# A nanobody at the strand edge of Immunity protein 74

The starting design is a 116-residue nanobody that sits with its CDR2 alongside a strand of the target, bacterial Immunity protein 74. All structures and binding outcomes here are predictions from a computer model of the interface, and none is measured.

Target sequence: MKITGTSSYILIEVDNKVVKVQGELLVNGFAAYTDTMKNWEPPHEKEVIDSAMKQKIIQEALDYTKDFQFKIEFV

Starting nanobody: EVQLVESGGGLVQPGRSLTLSCAASGFAVSTLLMGWYRQAPGKQRELVAAIEGGIIFYADSVKGRFTISRDNAKNSIYLQMNSLRPEDTALYYCAALDTTLNKQYWGQGTQVTVSS

Numbering is sequential along each chain and follows no antibody scheme. Residues belong to the binder unless marked as the target's.

The backbones of G54, I56 and Y58 hydrogen-bond to the target backbone at I3 and G5. Between them, I55 rests against target T65, F68 and F70, while F57 fills a largely hydrophobic patch including target L25 and F70. L33, E52 and T99 gather around the target loop carrying Q69 and F70. L97 touches target N28, and framework residues D60 and K63 add hydrogen bonds around target T6, S7 and Y9.

Each mutant is made from, and compared with, the running best, initially this design.

## Around the target's F68–F70 loop

For L32->Y + L33->R + I55->E + T99->V, predicted binding is greatly reduced. Charges replace the hydrophobic L33 and I55 beside target F70, and valine lacks the hydroxyl that T99 offers target Q69. Burying charge may be costly, but the model finds no reliable placement for this mutant, and no single mutation can be blamed.

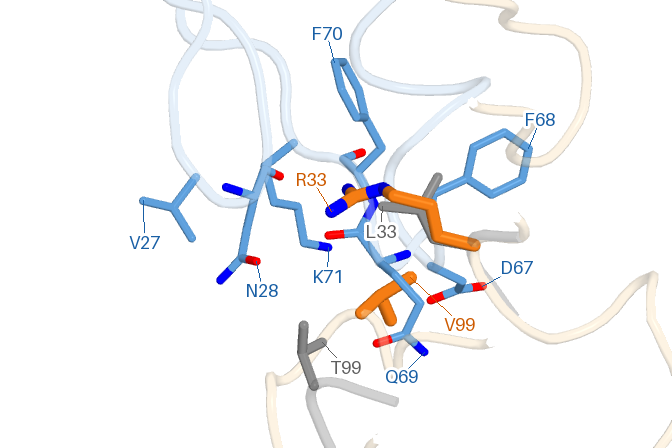
L33->R and T99->V are overlaid on the earlier pose near target N28, Q69 and F70, with old side chains gray, new ones orange and target residues blue. Each close-up shows one of several predicted models, with close polar atoms joined by dashes; a bond that most other predictions lack is treated as absent in the text.

L32->Y + L33->R + I55->F + Y58->P is computed to be very unfavorable. Its binding geometry is uncertain. Proline has no backbone NH and could disturb the pairing of position 58 with target G5, though the other three mutations also add bulk near the target loop.

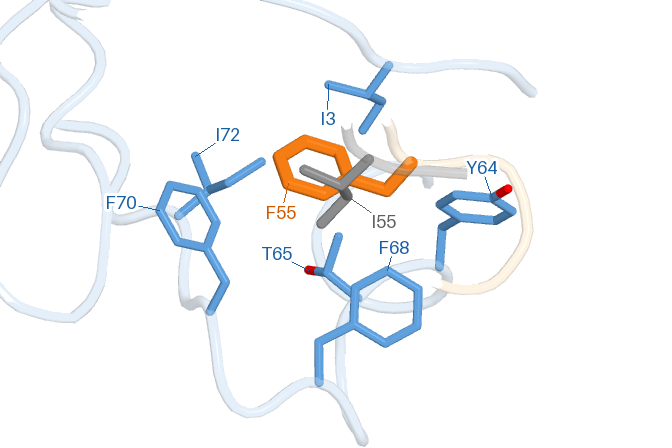
I55->F is shown among target I3, T65, F68 and F70.

With T99->Q, predicted binding is essentially unchanged. Glutamine keeps the packing and hydrogen bonding with target Q69 and reaches target N28 for a new hydrogen bond. An added polar contact need not bring a net gain, and T99 stays.

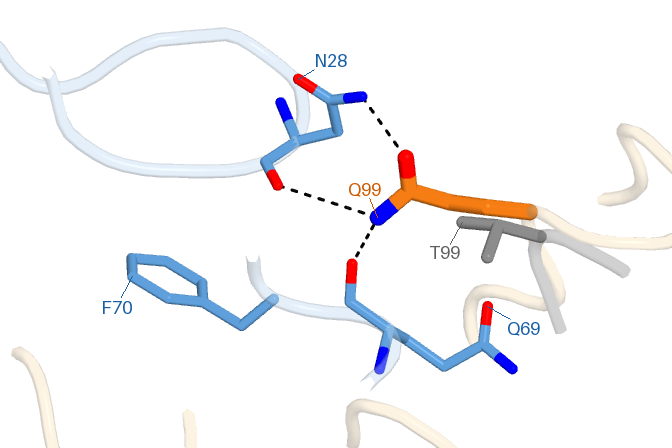
T99->Q appears beside target N28, Q69 and F70.

I55->Y makes predicted affinity fall steeply. Isoleucine fits against target T65, F68 and F70, whereas the tyrosine mutant has no dependable pose. Since this mutation stands alone, it suggests that the site has little room for a large aromatic side chain.

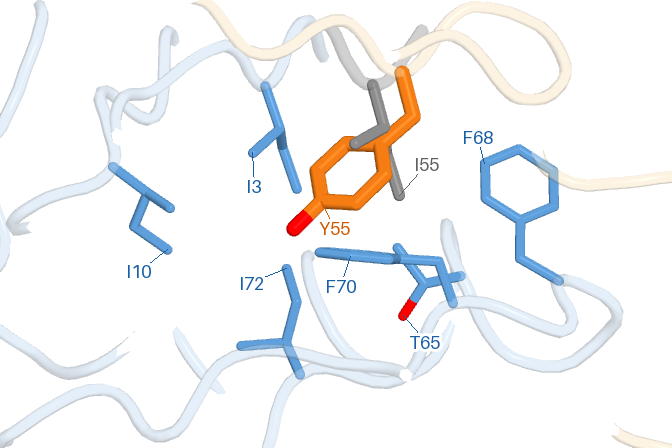
I55->Y is drawn with target I3, T65, F68 and F70.

The predicted effect of E52->W + G54->Y + Y58->L + T99->V is strongly negative. Tryptophan cannot reproduce the carboxylate bonds from E52 to the target loop's backbone, and tyrosine adds bulk where G54 approaches target I3 and Y64. Either could matter, but the four mutations are not separated and no clear complex emerges.

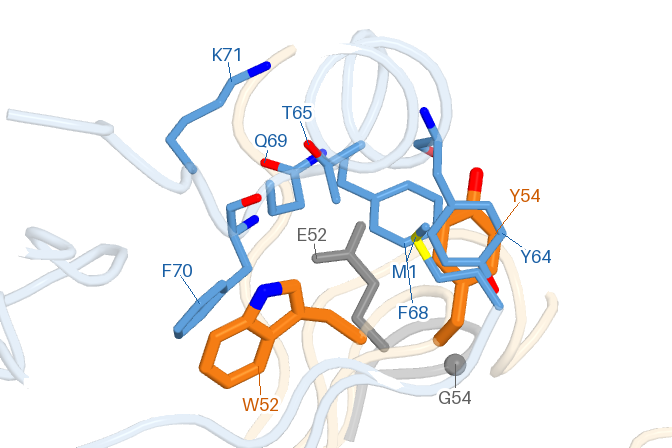
E52->W and G54->Y are superimposed on the earlier pose near target Y64, F68, Q69 and F70.

T99->H is predicted to be harmless, with no real gain. Histidine retains the hydrogen bond from its backbone to target Q69 but loses threonine's side-chain bond and packing. Together with the glutamine result, this suggests that the side chain here matters little. T99 is kept.

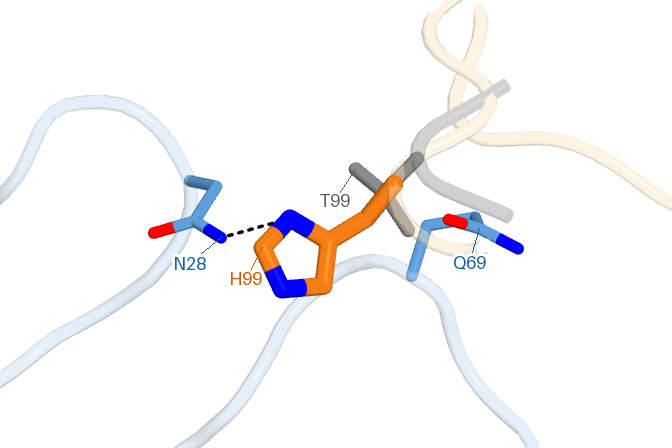
T99->H is shown next to target N28 and Q69.

L33->R + E52->F + I55->F + Q104->R is predicted to be very harmful. Q104 has no stable contact to lose, but the other three positions all meet the target loop, and all grow larger. Crowding and lost E52 hydrogen bonds are plausible causes, although the model cannot place the mutant with confidence.

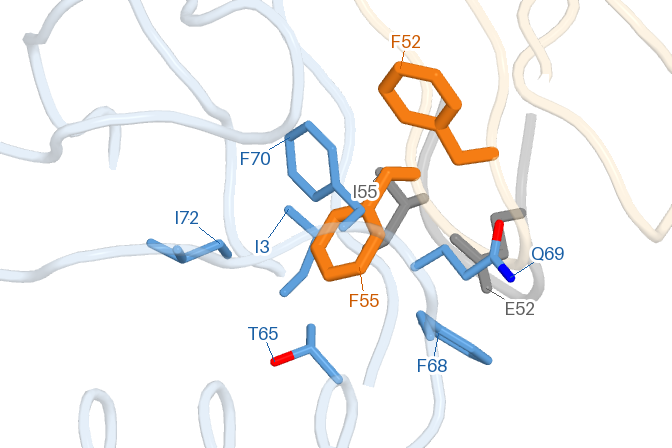
I55->F and E52->F appear with target I3, F68, Q69 and F70.

E52->M alone sharply reduces predicted binding. Glutamate lies against target F68 and Q69 and hydrogen-bonds to the backbone of target Q69 and F70. Methionine has similar reach but no carboxylate, and it leaves the complex poorly defined. The likely lesson is that these backbone groups need a polar partner, which packing cannot replace.

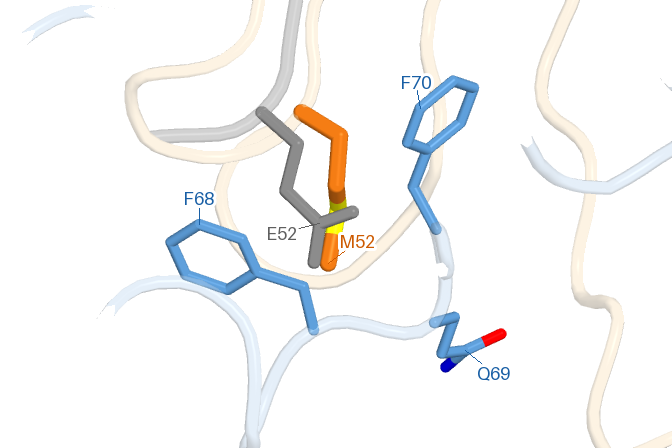
E52->M is drawn against target F68, Q69 and F70.

L33->W is computed to be unfavorable. Tryptophan still touches target F70 but gives up leucine's contact with target Q69. The backbone bond from G54 to target I3 also disappears, as does the packing of T99 against target Q69, so the large ring may push its neighbors out of position.

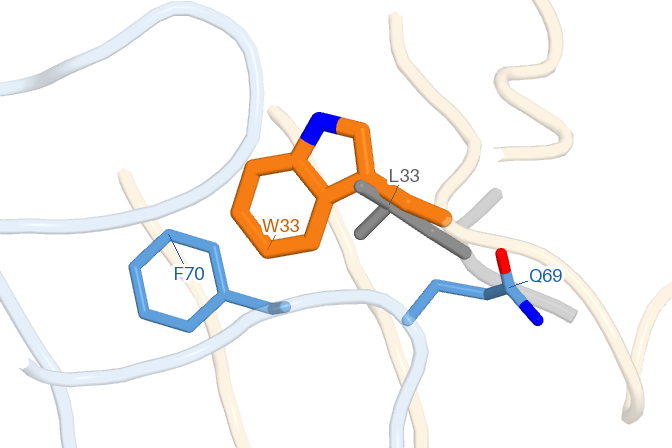
L33->W is shown beside target Q69 and F70.

## The paired strand and its flanking side chains

With I56->T, predicted affinity rises. The backbone bonds to target I3 and G5 persist, the new hydroxyl bonds to target T4, and Y58 now also leans on that residue. Threonine keeps isoleucine's strand-friendly beta branching while apparently suiting a polar neighbor better. This mutant becomes the running best.

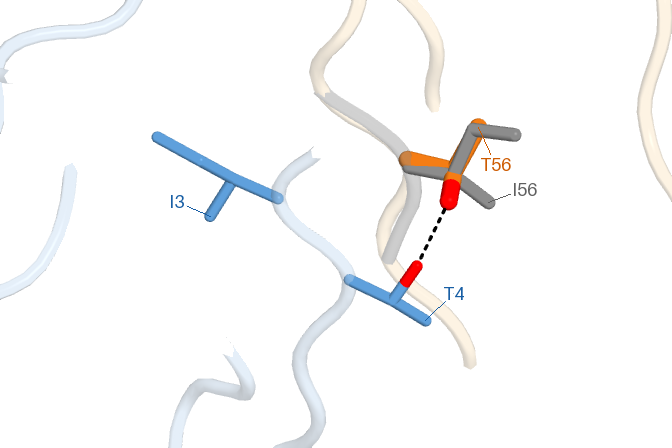
I56->T appears opposite target I3 and T4.

Predicted binding is improved by F57->I. Isoleucine keeps the contacts with target G5, L25 and F70 and sheds those with target T6, I10 and F30, while L97 regains its contact with target N28. A compact, beta-branched residue may fit more comfortably even though it touches less. The running best now carries T56 and I57.

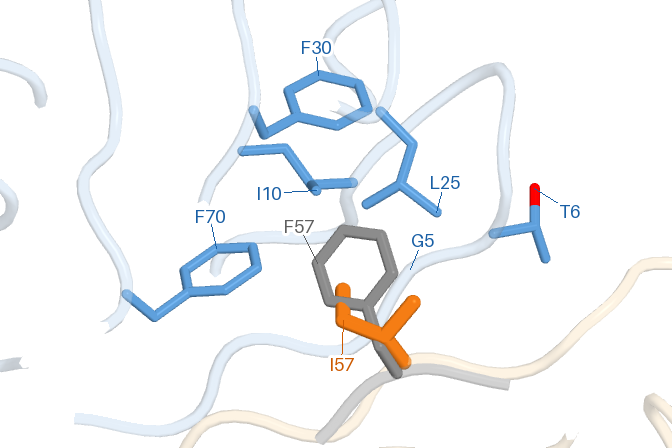
F57->I is shown among target G5, T6, I10, L25, F30 and F70.

L33->V + I57->F + Y58->L + T99->V has a large negative predicted effect. It undoes the gain at position 57, removes the ring lying on target T4 and alters two residues facing target Q69. Without a trustworthy pose, their shares of the loss are unknown.

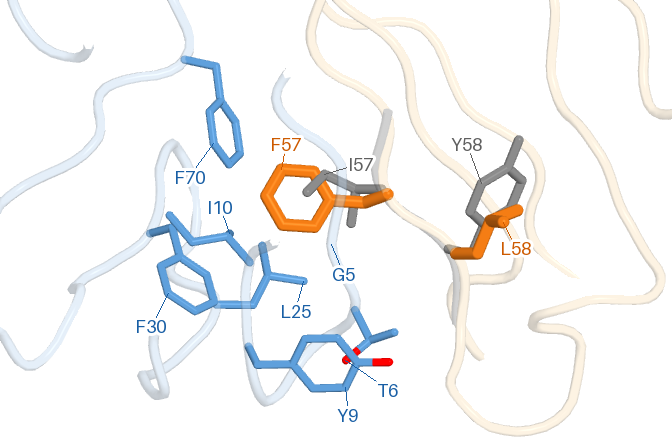
I57->F and Y58->L are drawn with target G5, Y9, L25 and F70.

For I55->F + T56->I + Y58->A + T99->V, predicted affinity falls a long way. No settled complex is obtained. The mutations remove the hydroxyl and the ring that engage target T4, and phenylalanine may crowd position 55 as tyrosine seems to.

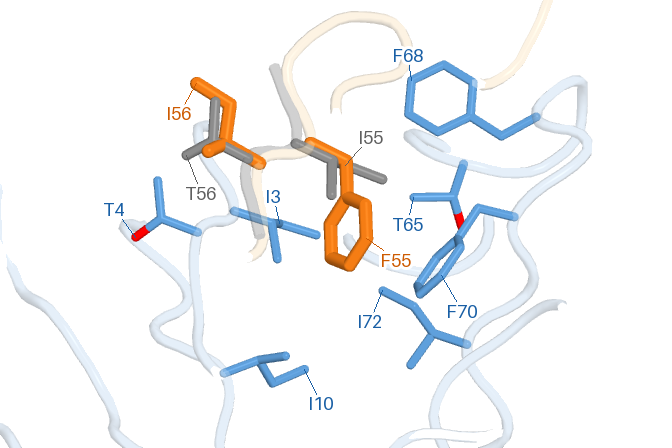
I55->F and T56->I appear near target I3, T4, F68 and F70.

L32->I + E52->S + I57->L + D98->E is computed to be highly unfavorable. Serine is probably too short to replace the E52 bonds to the target loop, which would agree with the methionine result. The mutant's placement is unresolved, so leucine at position 57 cannot be judged separately.

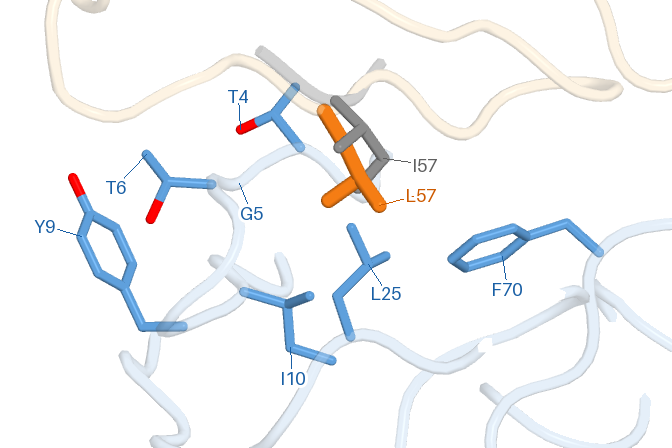
I57->L is shown with target G5, I10, L25 and F70.

## The CDR3 rim and the CDR2 core

D98->N leaves predicted binding about the same. Both aspartate and asparagine only graze target Q69, so the charge seems unimportant here. The running best retains D98.

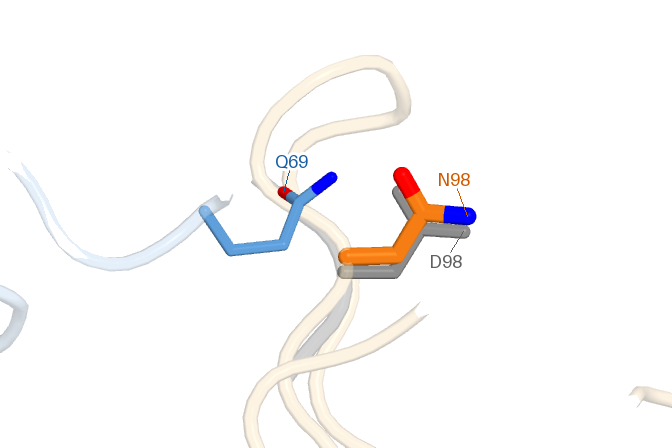
D98->N is drawn near target Q69.

A28->T + T56->I + I57->F + Q104->I is predicted to be severely harmful. Positions 28 and 104 make no lasting target contact before or after. The strand pairing at position 56 survives, but the hydrogen bond to target T4 is lost and the ring returns beside target L25 and F70. Reversing two individually helpful mutations is the likeliest cause, though indirect effects of the others remain possible.

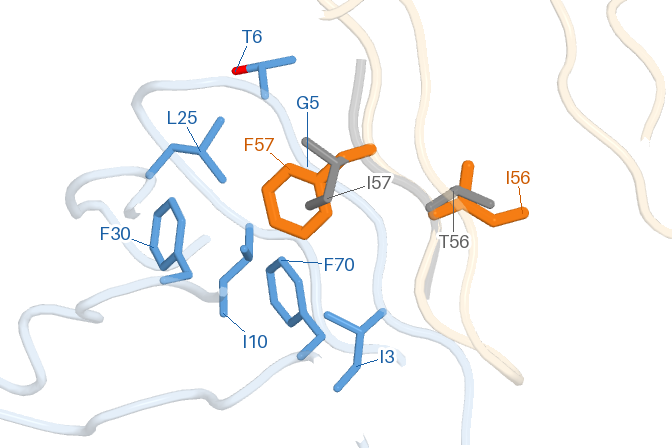
I57->F and T56->I appear among target I3, G5, L25, F30 and F70.

I55->V + Y58->F + D98->N + K103->R is computed to be favorable. V55 meets target I3, F68 and F70, as isoleucine does in the running best. F58 keeps the packing against target T4 and the backbone bond to target G5. N98 only brushes target Q69, and position 103 still has no regular partner. These unchanged contacts do not explain the gain, and all four mutations are carried forward together.

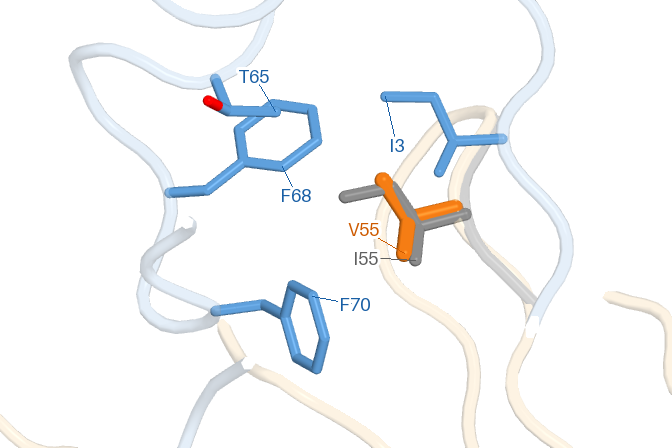
I55->V is shown with target I3, T65, F68 and F70.

## The whole interface

The overall best design is I55->V + I56->T + F57->I + Y58->F + D98->N + K103->R. Its predicted binding is greatly improved over the start, and its interface is modelled with confidence.

Final nanobody: EVQLVESGGGLVQPGRSLTLSCAASGFAVSTLLMGWYRQAPGKQRELVAAIEGGVTIFADSVKGRFTISRDNAKNSIYLQMNSLRPEDTALYYCAALNTTLNRQYWGQGTQVTVSS

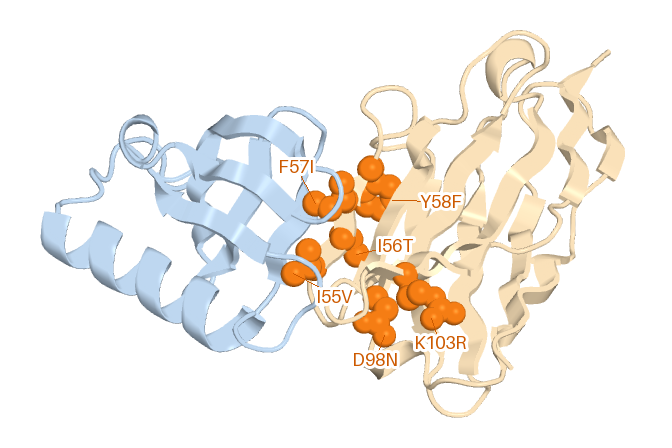
The final complex has the target in pale blue, the binder in pale orange and the side chains that differ from the start as orange spheres.

The predictions favor a CDR2 whose backbone at positions 54, 56 and 58 pairs with target I3 and G5. Along it, they favor valine or isoleucine at 55, threonine at 56 to bond with target T4, and isoleucine at 57 against target L25 and F70. The best designs also keep glycine at 54 and an aromatic ring at 58, although neither position is tested alone.

At the target's F68–F70 loop, the predictions favor glutamate at 52 and leucine over tryptophan at 33. Positions 98 and 99 tolerate the polar replacements tried singly, while the contacts of D60, K63 and L97 remain untested. The changes to avoid, as modelled, are removing the E52 carboxylate, losing the hydroxyl at 56, and placing large aromatic side chains at 33, 55 or 57.